The target is a DUF1798 family protein from Listeriaceae.

Target sequence: MSEIQDVTLVMLRHNEAIWELYLANQAEQQTFDFYKDMKPFVDGVKETCDLWLSLVIPWVRTARPTYLGESQLQQVADNIQMIAVSAFNGKSFYKHFNDHYQSVDYTLKRVMEKAP

Starting minibinder sequence: NIAEVEEALEGNRALLRAVREAVEERVRGASSEGFAQALRDYWKYYSQFLVRLIGRLEEELRELRAQ

All structures and effects described here are computed predictions, and none has been checked by experiment.

The first design makes the change R52Y in the binder, and computed binding goes down sharply. Arg52, on the binder's second helix, forms a salt bridge with target Asp78 and rests against Met82. With tyrosine there, the binder cannot be placed reliably on the target. A neutral ring cannot pair charges with aspartate, which probably accounts for part of the loss.

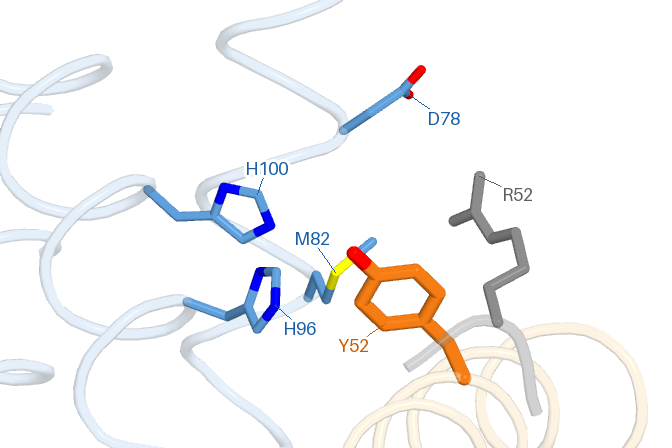
R52Y beside target Asp78, Met82, His96 and His100, with the old side chain gray, the new one orange and target residues blue. Here and below, any dashes link polar atoms that lie close in one sampled model; only those that persist from model to model count as bonds in the text.

Combining R26V and L50W is predicted to be very harmful. In the parent sequence, Arg26 on the first helix lies against target Tyr35, and Leu50 on the second meets target Val85. The variant has no dependable bound structure. Valine may be too short or tryptophan too bulky, but this design cannot separate the two effects.

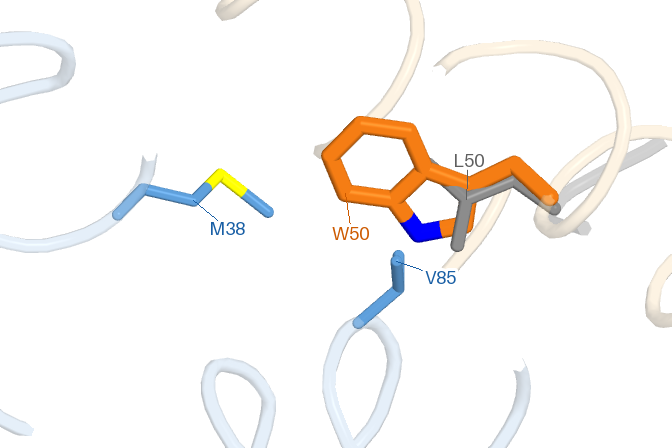
L50W with target Met38 and Val85.

With E4R and F49A, computed binding also falls steeply. Binder Glu4 normally touches target Phe93, while binder Phe49 covers target Gln81 and Met82. One change reverses a charge and the other removes a broad nonpolar surface. Either could matter, and the modelled complex is too uncertain to say which.

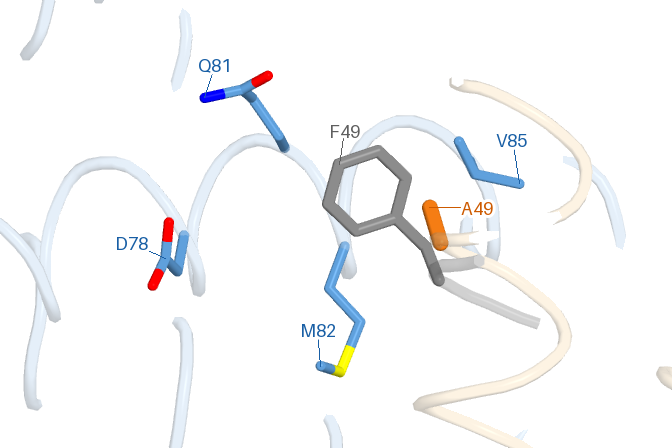
F49A among target Asp78, Gln81, Met82 and Val85.

The pair Y46D and R56H is predicted to be strongly harmful. Binder Tyr46 contacts target Phe34, Lys39 and Val42 and hydrogen bonds to Asp43. Further along the second helix, binder Arg56 touches target Met82 and hydrogen bonds to His100. No trustworthy arrangement emerges for the variant. Aspartate may be repelled by Asp43, though the shorter reach of histidine could contribute too.

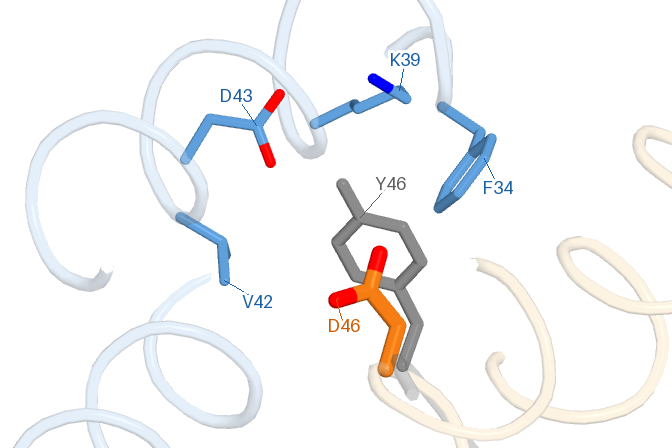
Y46D near target Phe34, Lys39, Val42 and Asp43.

L53Y lowers computed binding. Leu53, on the binder's second helix, sits against target His96. The larger, stiffer tyrosine may fit poorly there, but its contacts cannot be predicted with confidence.

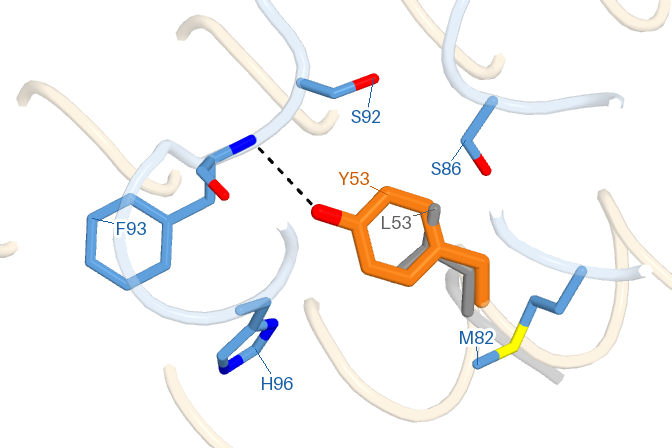
L53Y with target Met82, Ser86, Ser92, Phe93 and His96.

On the first helix, E7W is predicted to be harmful. Binder Glu7 makes a salt bridge with target Lys91, and tryptophan keeps contact with the lysine while giving up the charge pairing. Binder Glu10 forms a bridge to Lys91 in its place, apparently without making up the difference.

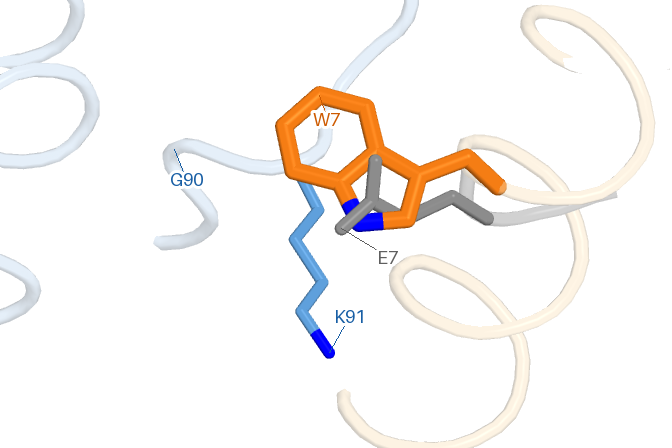
E7W next to target Gly90 and Lys91.

Computed binding goes down with R52F. The binder gives up its salt bridge to target Asp78, and its placement becomes uncertain. The penalty is smaller than with tyrosine, but both rings fare worse than arginine, which suggests that this site prefers a flexible, positively charged side chain.

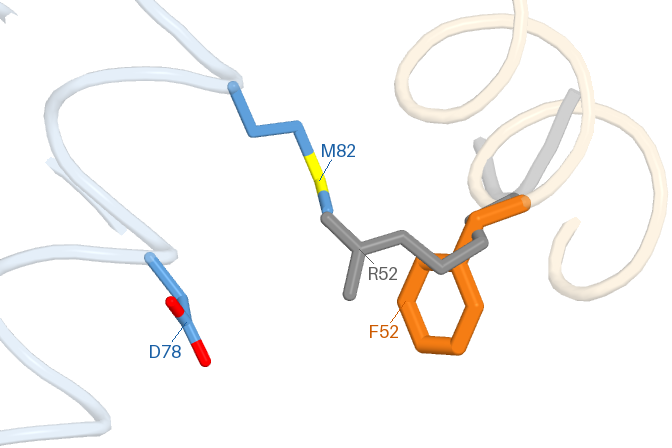
R52F facing target Asp78 and Met82.

V19F is predicted to be very helpful. Val19, on the binder's first helix, contacts target Phe34 and Met38, and phenylalanine keeps both partners. Binder Leu15 and Ala18 now also reach target Phe34, and binder Leu39 reaches target Tyr35, while binder Ala8, Leu15 and Tyr45 lose touch with target Ser92, Met38 and Val42, respectively. The larger ring probably fills this hydrophobic patch more completely. This design becomes the parent sequence.

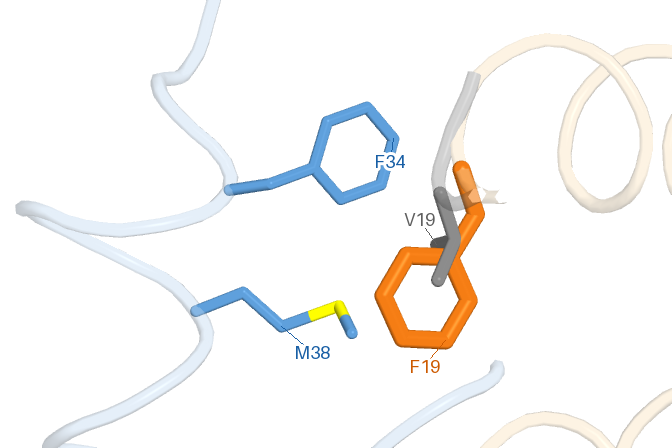
V19F alongside target Phe34 and Met38.

Adding E4S and R56Y sends computed binding far down. Binder Ser4 only grazes target Phe93, which the longer glutamate leans on. Binder Tyr56 stays against target His96 but lacks arginine's hydrogen bond to His100. Elsewhere, binder Tyr46 loses its hydrogen bond to the backbone of target Val42 and its contact with Val85. With losses at both changed positions, neither can be singled out.

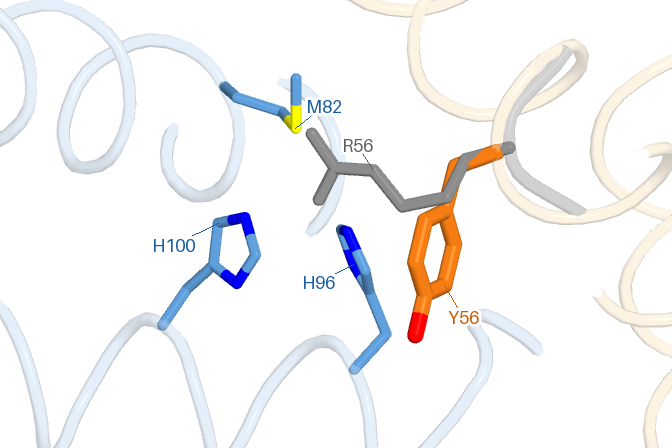
R56Y with target Met82, His96 and His100.

A design carrying L15V and E60R is predicted to be very harmful. Binder Leu15 contacts target Phe32 and Phe34, whereas binder Glu60 only brushes target Phe93. The new contacts are unresolved. Valine may fall short of the aromatic rings and is less suited to a helix, but the charge reversal could also be responsible.

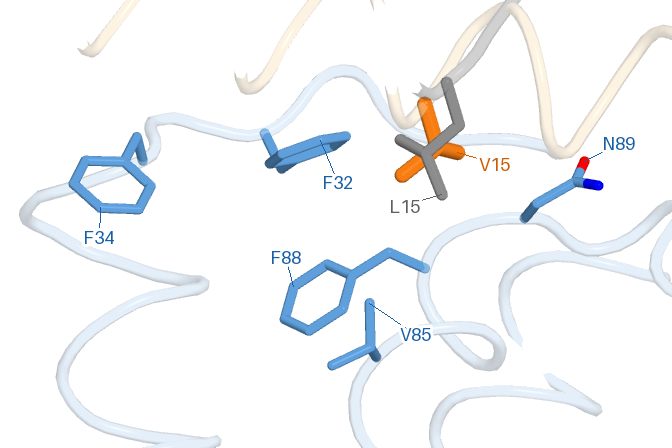
L15V among target Phe32, Phe34, Val85, Phe88 and Asn89.

With L53E and L57I together, computed binding goes up. In the parent sequence, Leu53 makes only marginal contact with target Ser86, whereas glutamate lies against target His96 and hydrogen bonds to it. Binder Ile57 keeps leucine's contact with target Phe93, which binder Glu60 now joins. A carboxylate is a plausible partner for histidine, but the gain belongs to the pair. Both changes join V19F in the parent sequence.

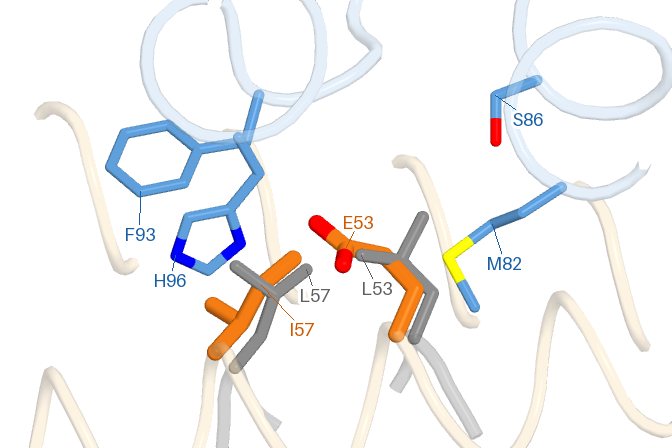
L53E and L57I near target Met82, Ser86, Phe93 and His96.

The reversion I57L is predicted to be strongly harmful. Binder Ile57 rests on target Phe93, and restoring leucine leaves no reliable complex. Leucine does make that contact in the earlier parent sequences, which carry Leu53, so isoleucine's shape seems to matter when Glu53 is present. The contacts do not explain why.

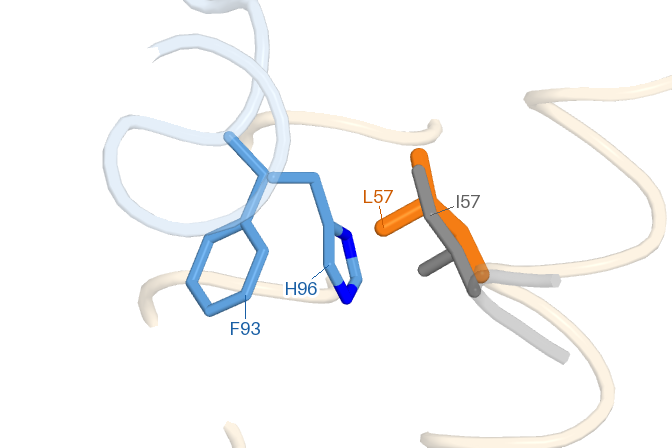
I57L beside target Phe93 and His96.

R26V, this time alone, brings a large drop in computed binding. Binder Arg26 lies against target Tyr35, and with valine the binder's position is poorly defined. A short, branched side chain probably cannot reach the ring as arginine does. This could also explain the earlier result with L50W, whose own effect remains unknown.

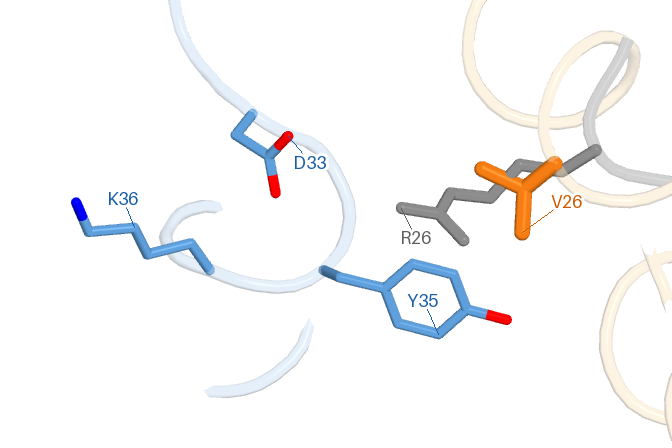
R26V with target Asp33, Tyr35 and Lys36.

F49Y is predicted to be very harmful. Tyrosine meets target Gln81 and Met82 just as phenylalanine does, but distant contacts shift: binder Glu4 leaves target Phe93, binder Phe35 leaves target Tyr35, and binder Tyr42 trades target Phe34 for Tyr35. The added hydroxyl may be costly to bury or may nudge the helices, although the local contacts do not account for so large an effect.

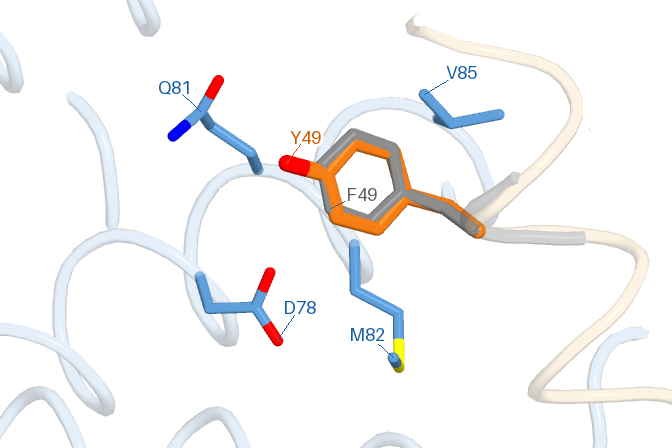
F49Y among target Asp78, Gln81, Met82 and Val85.

Computed binding goes down sharply for Y45I with F49H. In the parent sequence, Tyr45 contacts target Lys46 and Gln81 and hydrogen bonds to the latter, while binder Phe49 sits one helical turn away. The variant cannot be positioned with confidence. Isoleucine has no hydroxyl for that bond, and histidine is smaller and more polar than phenylalanine, so both are plausible causes.

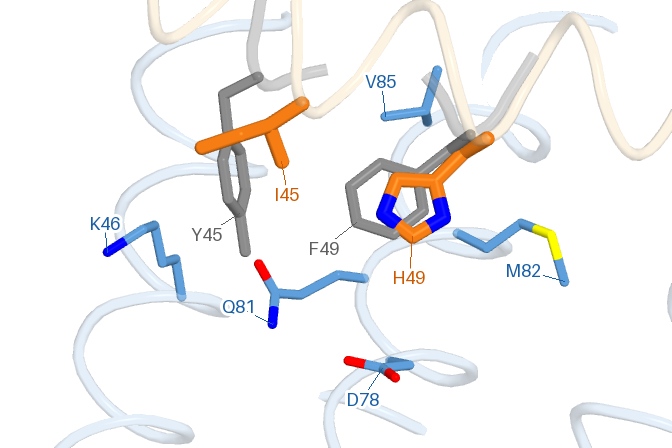
Y45I and F49H with target Lys46, Asp78, Gln81, Met82 and Val85.

The combination of A8E and L15P is predicted to be severely harmful. Binder Ala8 sits against target Phe93, and binder Leu15 against target Phe34 and Asn89. No dependable structure results. Proline is likely to disrupt the first helix, and glutamate may crowd a charge against Phe93, but their shares of the loss are unknown.

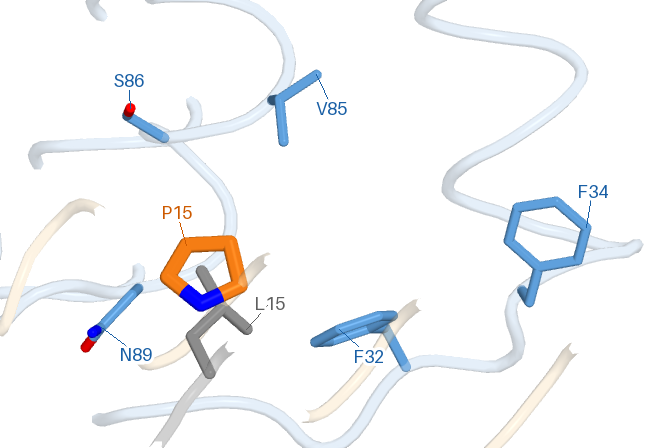
L15P near target Phe32, Phe34, Val85, Ser86 and Asn89.

L15F raises computed binding. Phenylalanine retains leucine's contacts with target Phe34 and Asn89 and extends to Phe32 and Phe88. Binder Arg26 also gains a salt bridge with target Asp33, while binder Tyr42 loses its packing against target Phe34 and a hydrogen bond to the Lys39 backbone. A large ring appears to suit this aromatic cluster, consistent with the poor showing of the designs containing valine or proline here. The change is carried into the parent sequence.

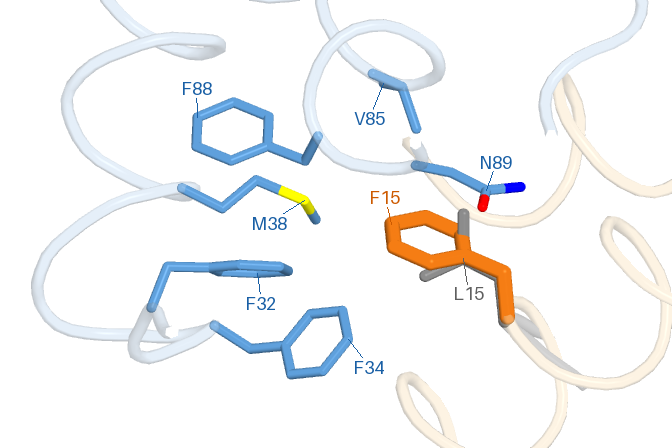
L15F among target Phe32, Phe34, Met38, Val85, Phe88 and Asn89.

G11Y with R52N is predicted to be very harmful. Binder Gly11 makes only faint contact with target Asn89 and Lys91, and binder Arg52 holds the salt bridge to target Asp78. The variant's binding mode is uncertain. Losing the positive charge fits the other results at position 52, though tyrosine may also lack room at position 11.

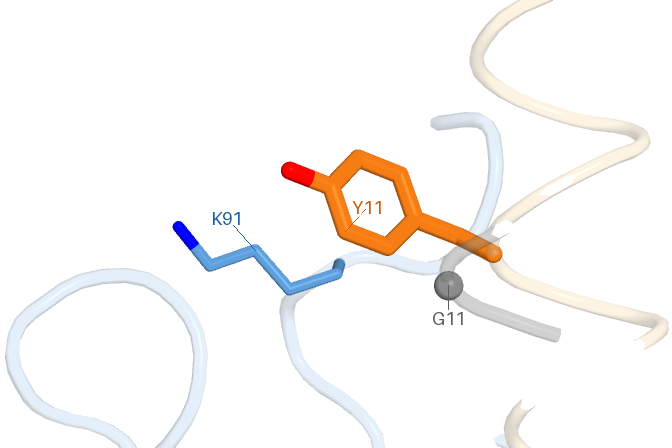
G11Y next to target Lys91.

With Y46L, computed binding goes down. Binder Tyr46 touches target Val42 and Val85 and hydrogen bonds to the Asp43 side chain and to the backbone of Val42 and Asp43. Leucine keeps only the Val42 contact, and binder Tyr42 and Tyr45 lose their packing against target Met38 and Gln81, respectively. The site seems to need tyrosine's reach and hydroxyl as well as a nonpolar surface.

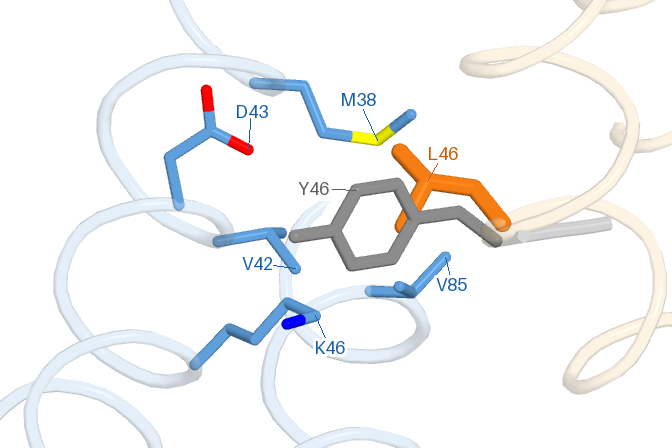
Y46L with target Met38, Val42, Asp43, Lys46 and Val85.

The best design overall carries L15F, V19F, L53E and L57I. Its interface is modelled with confidence, and its predicted binding is far better than that of the starting sequence.

Final sequence: NIAEVEEALEGNRAFLRAFREAVEERVRGASSEGFAQALRDYWKYYSQFLVREIGRIEEELRELRAQ

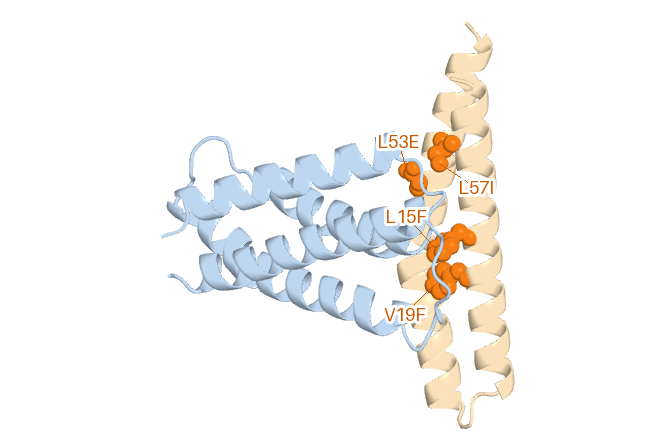
The whole final complex, with the target pale blue, the binder pale orange and the side chains that differ from the start as orange spheres.

On the binder's first helix, the predictions favor phenylalanine at positions 15 and 19, against the hydrophobic patch formed by target Phe32, Phe34, Met38 and Phe88. They prefer charged residues on either side: binder Glu7 for target Lys91, and binder Arg26 for target Tyr35 and Asp33.

On the second helix, they favor binder Tyr46 for packing and hydrogen bonding at target Val42 and Asp43, binder Phe49 over target Gln81 and Met82, and binder Arg52 opposite target Asp78. Binder Glu53 and Ile57 are best kept together, facing target His96 and Phe93. Binder Tyr45 and Leu50 also sit in the interface, but their individual importance is unresolved.

The predictions argue against aromatic replacements for the salt bridges at binder positions 7 and 52, valine at 26, leucine at 46, tyrosine at 49 or 53, and leucine at 57 alongside Glu53. Even conservative changes can be costly, and among the positions tried, added aromatic bulk is favored only where it faces the target's own phenylalanine-rich patch.